A binder for this site on 2-oxoacid oxidoreductase (ferredoxin) faced a problem of mixed chemistry. The target's helices and loops presented aliphatic and aromatic side chains close beside charged ones. Covering nonpolar surface generally favors association, but any polar group that loses its water along the way needs a new partner.

Target sequence: MKLLLLGNEAIAYGALSSGVALATAYPGTPSTEILETLIEFKDRVVHWASNEKVAFELAYGAALAGARALTAMKHVGLNVAADPLHSAAYTGVEGGFIIVTADDPWMHSSQNEQDTRWYGLQAYVPVLEPSDPSEAYRYVKLGFDMSEKFKHPFMLRTVTRVSHVRAPVEVEPPAPRSGAVSREILRGLI

The starting minibinder, 66 residues long: MFDKENYRFLEMGSFPIEDDSYVYAFKGYDKKRKRRFIQVKIVDINNPKDIEAYKEFAKEVEKLKQ

Co-folded model of the target and the binder:
């Protein structure tokens, strides 16, 4: 099925086609379009957390439990989530775990690129960088498959040009959610 | 670029991403830093540069497996 999608919508549909069970973000991030698209599908848990570290830790916990999970933040939010990022890379995960980072709109694009790549190198976490909405869709699916196979988190970098461009994307139907979100994780949410 | 003294092979995979494009990846262990890592190579089989880069990647991985 071909849909006309923004880059962030393409990421959401890629996560749906990959069976995402939990998606988290900090409110006010440029990536909240991902969660706003996902919330329309009632069989997924979508949660805006109080900061990037909490958002990361919720998704990381779901992935440790075998669910496919996604968290989204600005790339500078990785400073807030640095410790759990290193923990996730060190321990690994059981389900697929995708960390979406968005460019900081007030920072030059070359600075955003260098900073995101730096976090990936330091944490031993691969970074996927799609160039258009169709690639964003495919790389989310690829990232979940690789993350689950290798039991390792993957990052996906979104750039402003991709996020704000609308393009035709060939999408597969939503897959059944992969794994359950436990009541203990949900009780930590309000 | 990878030697057995410093690195260990853990596993390898391939993933189609679209027509004529594949991802080849391996998971290794850095013995000195005690960390697992992933190396990824995206290959368009119609692009000779991608094929050549993949051949070099495959040789390095084969050295670790032996």
């Amino acid at each position: 099925m071909k849909l006309l999608l923004l880059g962030n919508e393409a990421i959401a549909y890629g996560a749906l086609s990959s069976g995402v069970a939990l998606a988290t973000a900090y409110p006010g991030t440029p990536s909240t379009e991902i969660l706003e698209t996902l919330i329309e599908f009632k069989d997924r848990v979508v949660h805006w957390a109080s900061n990037e570290k909490v958002a990361f830790e919720l998704a990381y916990g779901a992935a440790l439990a075998g669910a496919r999970a996604l968290t989204a933040m600005k790339h500078v939010g990785l400073n807030v989530a640095a410790d759990p990022l290193h923990s996730a890379a060190y321990t690994g995960v059981e389900g697929g775990f995708i960390i979406v980072t968005a460019d900081d709109p007030w920072m030059h694009s070359s600075q955003n690129e260098q900073d995101t790549r730096w976090y990936g190198l330091q944490a031993y976490v691969p970074v996927l960088e799609p160039s258009d909405p169709s690639e964003a869709y495919r790389y989310v699916k690829l990232g979940f498959d690789m993350s689950e196979k290798f039991k390792h988190p993957f990052m996906l970098r979104t750039v402003t040009r991709v996020s704000h461009v609308r393009a035709p994307v060939e999408v597969e139907p939503p897959a059944p959610r992969s794994g359950a979100v436990s009541r203990e994780i949900l009780r930590g949410l309000i | 670029m990878f030697d057995k003294e410093n690195y260990r092979f853990l596993e390898m995979g391939s993933f189609p991403i679209e027509d004529d494009s594949y991802v080849y990846a391996f998971k290794g262990y850095d013995k000195k830093r005690k960390r697992r890592f992933i190396q990824v190579k995206i290959v368009d089989i119609n692009n000779p540069k991608d094929i050549e880069a993949y051949k070099e990647f495959a040789k390095e991985v084969e050295k670790l497996k032996q």

The binder met the target mainly through three strands. Each round made one swap in the parent, meaning the best design up to that point. All structures and outcomes described here came from computation, and none from measurement.

## Round 1: K27->V

Binder K27, on the second strand, lay against target F150 and hydrogen-bonded to its backbone. Carrying K27->V, the binder was predicted to attach far less firmly, and the parent stayed.

The variant could not be placed reliably on the target. Valine suits a strand, but its side chain is short and cannot donate a hydrogen bond, which probably mattered here.

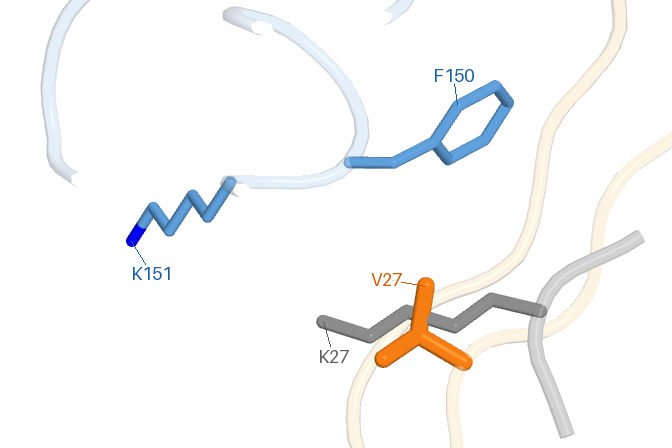
K27->V near target F150 and K151, with the old side chain in gray, the new one in orange and target residues in blue. Dashes in these pictures mark polar contacts in a single prediction; the text goes by what most predictions agree on, which may be fewer bonds.

## Round 2: F15->W

On the first strand, binder F15 rested against a helical patch formed by target L142, D145, M146, K149 and F150. In the computational screen, F15->W was predicted to strengthen binding, and the variant became the parent.

Tryptophan touched the same residues, and its larger ring plausibly covered them more fully. Elsewhere, binder I17 reached target R138, binder I42 met target Y139, and binder R35 gained a hydrogen bond to the backbone of target A123.

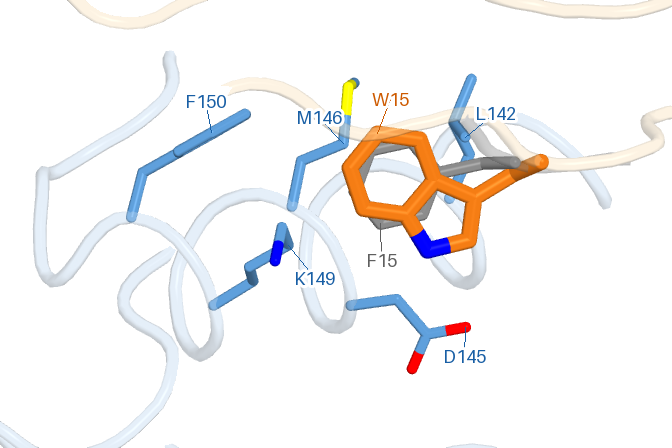
F15->W beside target L142, D145, M146, K149 and F150.

## Round 3: I38->V

Binder I38, on the third strand, sat among target P126, F150, H152 and F154. Placed in the parent, I38->V seemed inconsequential for predicted binding and was not carried forward.

Valine kept those neighbors, and binder V40 gained contact with target F154. This cluster of rings apparently tolerated a slightly smaller side chain that was still branched and nonpolar.

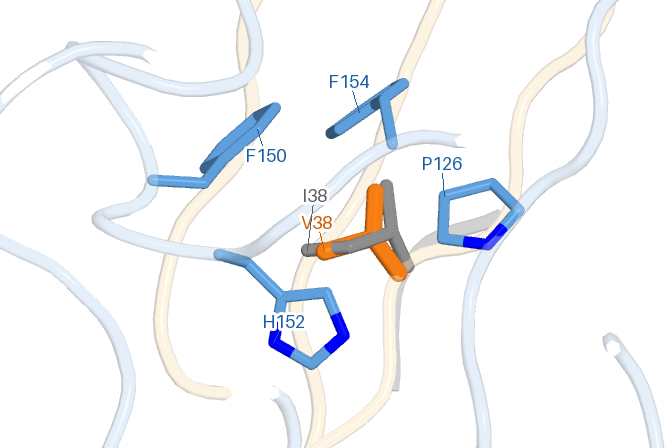
I38->V among target P126, F150, H152 and F154.

## Round 4: W15->M

Binder W15 covered target L142, D145, M146, K149 and F150. With W15->M, the binder was expected to hold the target much less firmly, so tryptophan stayed.

Methionine no longer reached target L142. Binder V23 gained target M146, but binder I17, K27 and R35 lost their packing against target R138, F150 and Y90, respectively. A narrow, flexible chain was probably a poor substitute for a broad ring, even though both are hydrophobic.

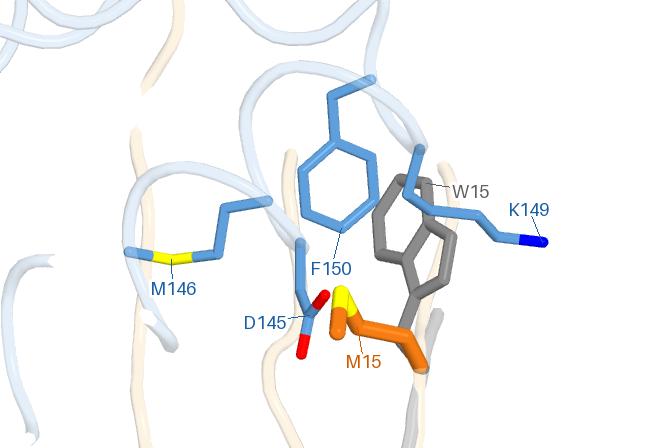
W15->M with target D145, M146, K149 and F150, the old binder superimposed on the new pose.

## Round 5: A25->F

The methyl group of binder A25, on the second strand, touched target F150. The screen predicted that A25->F would weaken binding greatly, and the parent was kept.

Phenylalanine still touched target F150, but the binder shifted. Binder W15 lost target L142 and K149, and binder E11 lost target F150, while binder V40 and I42 picked up target F154 and L142, respectively. The ring likely acted as a wedge where there was little room.

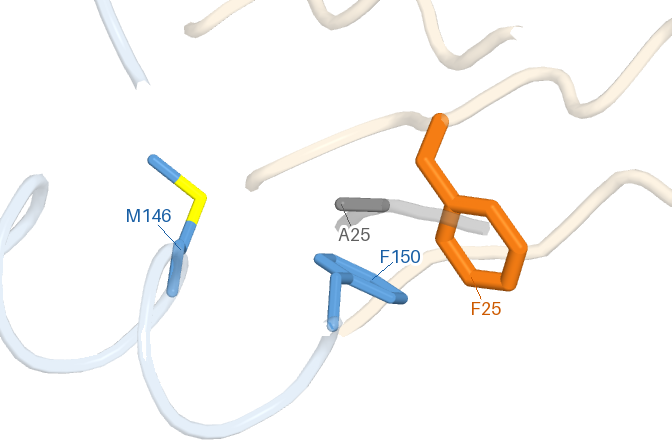
A25->F next to target M146 and F150.

## Round 6: R35->L

Binder R35, on the third strand, lay against target Y90 and Y124 and hydrogen-bonded to the backbone of target A123. In the model, R35->L appeared strongly unfavorable to binding and was dropped.

No dependable bound arrangement emerged. Arginine can both lie along aromatic rings and donate hydrogen bonds, and leucine presumably lacked the reach and polarity to replace it.

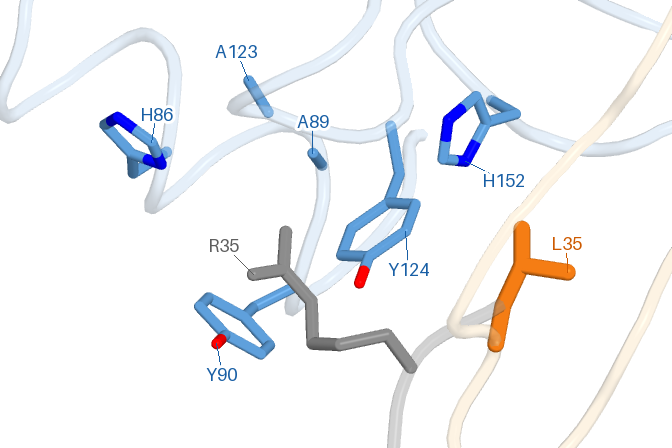
R35->L amid target H86, A89, Y90, A123, Y124 and H152.

## Round 7: M12->F

Binder M12, on the first strand, only grazed target K149 and F150. Carrying M12->F, the binder was predicted to attach about as firmly as before, and the parent stayed.

Phenylalanine remained just as peripheral, although binder E11 gained contact with target K149. The ring probably buried too little surface to matter.

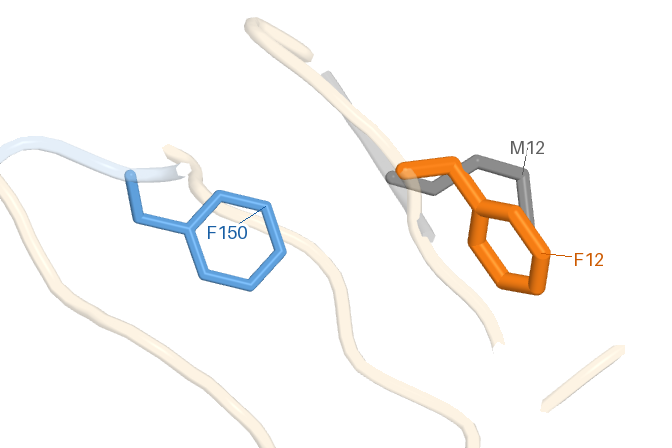
M12->F near target F150.

## Round 8: F37->N

Binder F37, on the third strand, leaned on target Y124. In the screen, F37->N was predicted to weaken binding, so phenylalanine was retained.

Asparagine still touched target Y124, but binder R35 lost contact with target Y90. A small polar amide likely made a poorer partner for the tyrosine ring, a reminder that a contact can persist while its quality changes.

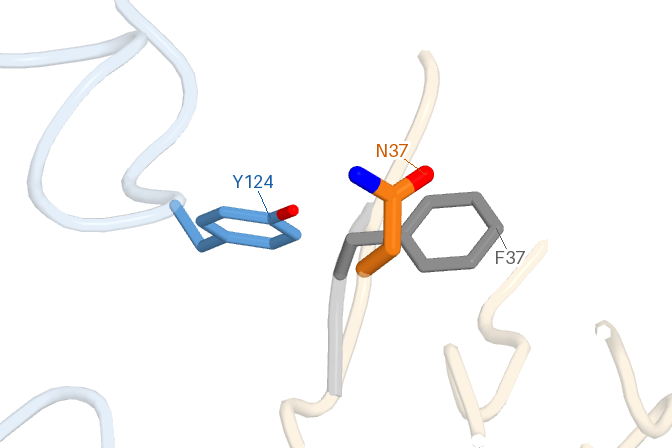
F37->N beside target Y124.

## Round 9: W15->T

Binder W15 still spanned the target helix from L142 to F150. Placed in the parent, W15->T seemed highly unfavorable to predicted binding and was set aside.

The prediction gave no trustworthy placement. Threonine is common in strands, but it was probably too small and too polar to cover this patch.

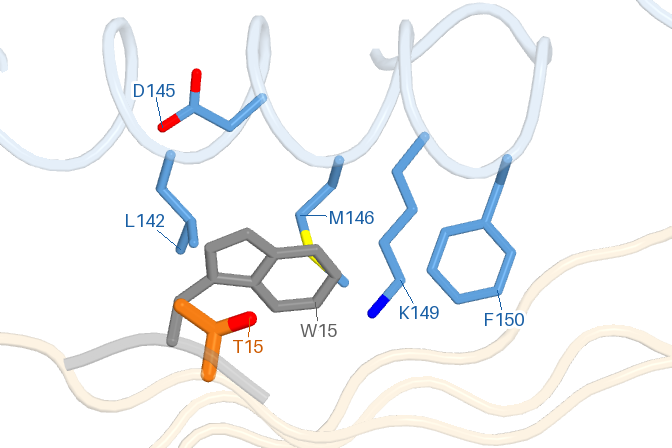
W15->T with target L142, D145, M146, K149 and F150.

## Round 10: I38->H

Binder I38 was nestled against target P126, F150, H152 and F154. With I38->H, the binder was expected to attach far more loosely, and isoleucine stayed.

The bound position was too uncertain for contacts to be read. Since valine had been tolerated, histidine's polarity or its flat, wider shape was the likely difficulty.

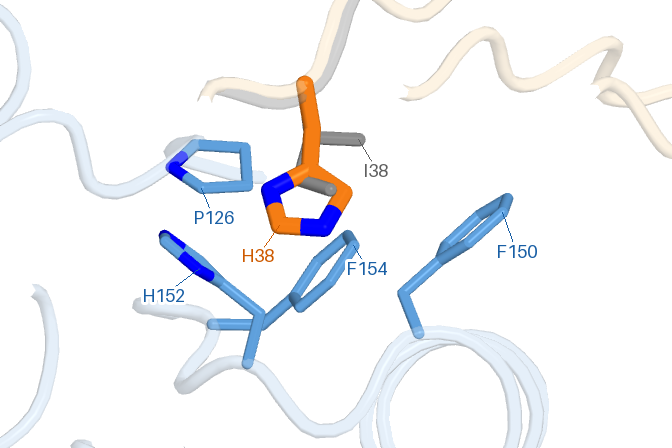
I38->H among target P126, F150, H152 and F154, the variant superimposed on the parent's pose.

## Round 11: M12->E

Binder M12 sat at the fringe of the interface, scarcely reaching target K149 and F150. In the model, M12->E appeared favorable to binding, and it joined W15 in the new parent.

Glutamate made equally little contact, while binder V23 gained target M146. The direct contacts did not explain the result. Attraction to the positive charge of target K149 was one possibility, since charges act over a distance and neither methionine nor phenylalanine carries one.

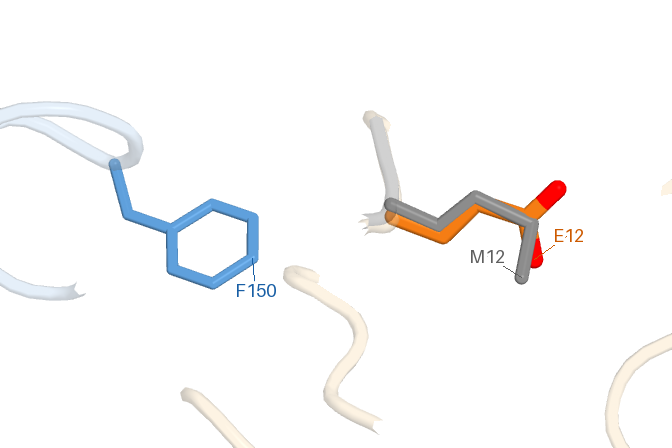
M12->E near target F150.

## Round 12: W15->N

In this parent, binder W15 contacted target L142, M146, K149 and F150. The screen predicted that W15->N would weaken binding sharply, and the swap was discarded.

No convincing complex was obtained. Together with the methionine and threonine results, this suggested that the patch called for a large aromatic face.

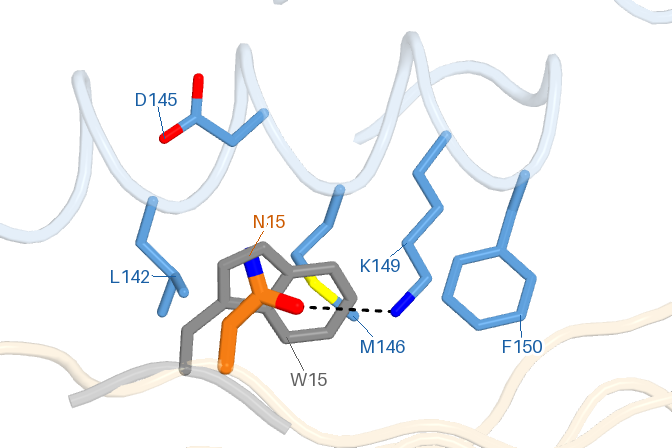
W15->N beside target L142, D145, M146, K149 and F150.

## Round 13: V23->A

Binder V23, on the second strand, touched target L142 and M146. Carrying V23->A, the binder was predicted to attach more firmly, and this variant became the parent.

Alanine kept target L142 and gave up target M146, which binder V40 now contacted. Trimming the side chain may have let the neighboring strands settle more comfortably against the target helix.

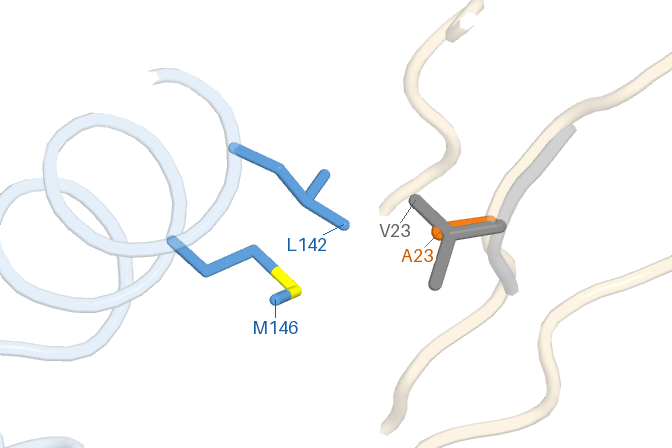
V23->A next to target L142 and M146.

## Round 14: E18->D

Binder E18, on the first strand, lay against target R138 and formed a salt bridge with it. In the screen, E18->D was predicted to leave binding essentially unchanged, so glutamate stayed.

Aspartate preserved both the contact and the salt bridge. The long, flexible arginine could presumably accommodate either acid.

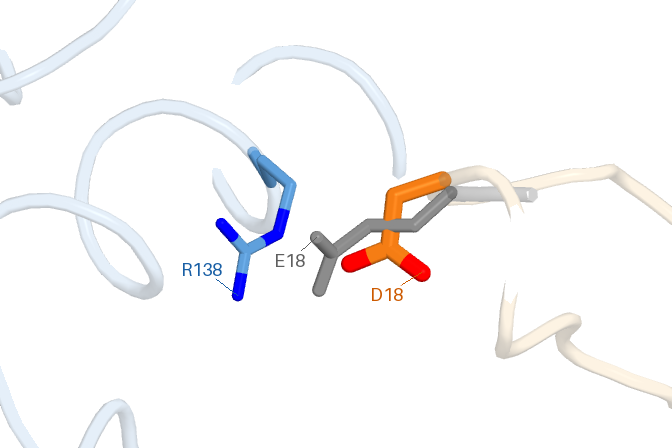
E18->D beside target R138.

## Round 15: K34->Y

Binder K34, on the third strand, merely brushed target Y90. Placed in the parent, K34->Y seemed to make little difference to predicted binding and was not kept.

Tyrosine also stayed at the margin of target Y90, probably too far out for the rings to pack usefully.

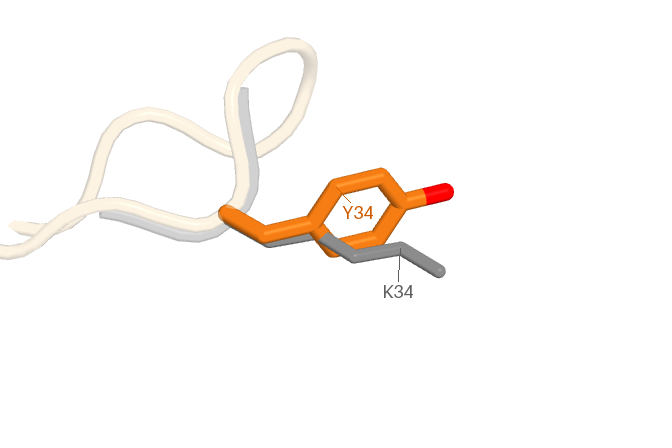
K34->Y, with no target residue near enough to be drawn.

## The resulting design

The best design overall was the one from round 13, carrying M12->E + F15->W + V23->A. It ranked far above the start in predicted binding, and its interface was modelled with confidence.

Final sequence: MFDKENYRFLEEGSWPIEDDSYAYAFKGYDKKRKRRFIQVKIVDINNPKDIEAYKEFAKEVEKLKQ

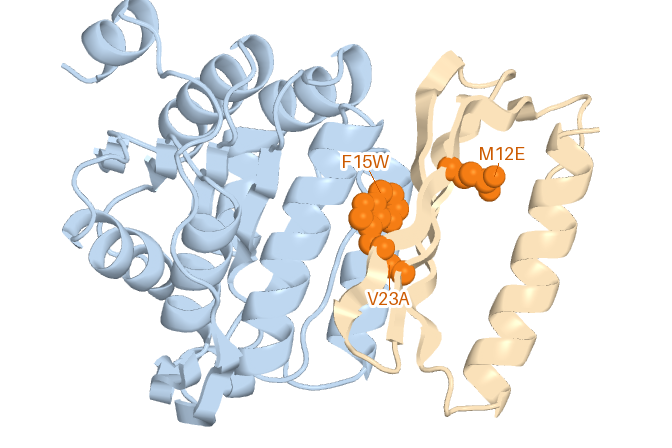
The whole final complex, with the target in pale blue, the binder in pale orange and the side chains that differ from the start as orange spheres.

The predictions favored a large aromatic side chain at binder position 15, with tryptophan the best of those tried, over target L142, M146, K149 and F150. Nearby, they favored small residues: alanine ranked above valine at binder position 23 and far above phenylalanine at 25. Binder position 38 suited a branched nonpolar residue, isoleucine or valine, and position 37 did better with an aromatic ring against target Y124.

Around this core, they favored long, basic hydrogen-bond donors, binder K27 and R35, which reached the target backbone at F150 and A123, respectively. Either acid served at binder position 18 opposite target R138, and glutamate was preferred at binder position 12 near target K149. Aromatic rings at the peripheral binder positions 12 and 34 brought no clear gain. The changes to avoid in the binder, by these predictions, were removing the ring at 15 or 37, crowding 25, putting a polar ring at 38, and trading K27 or R35 for a shorter nonpolar side chain.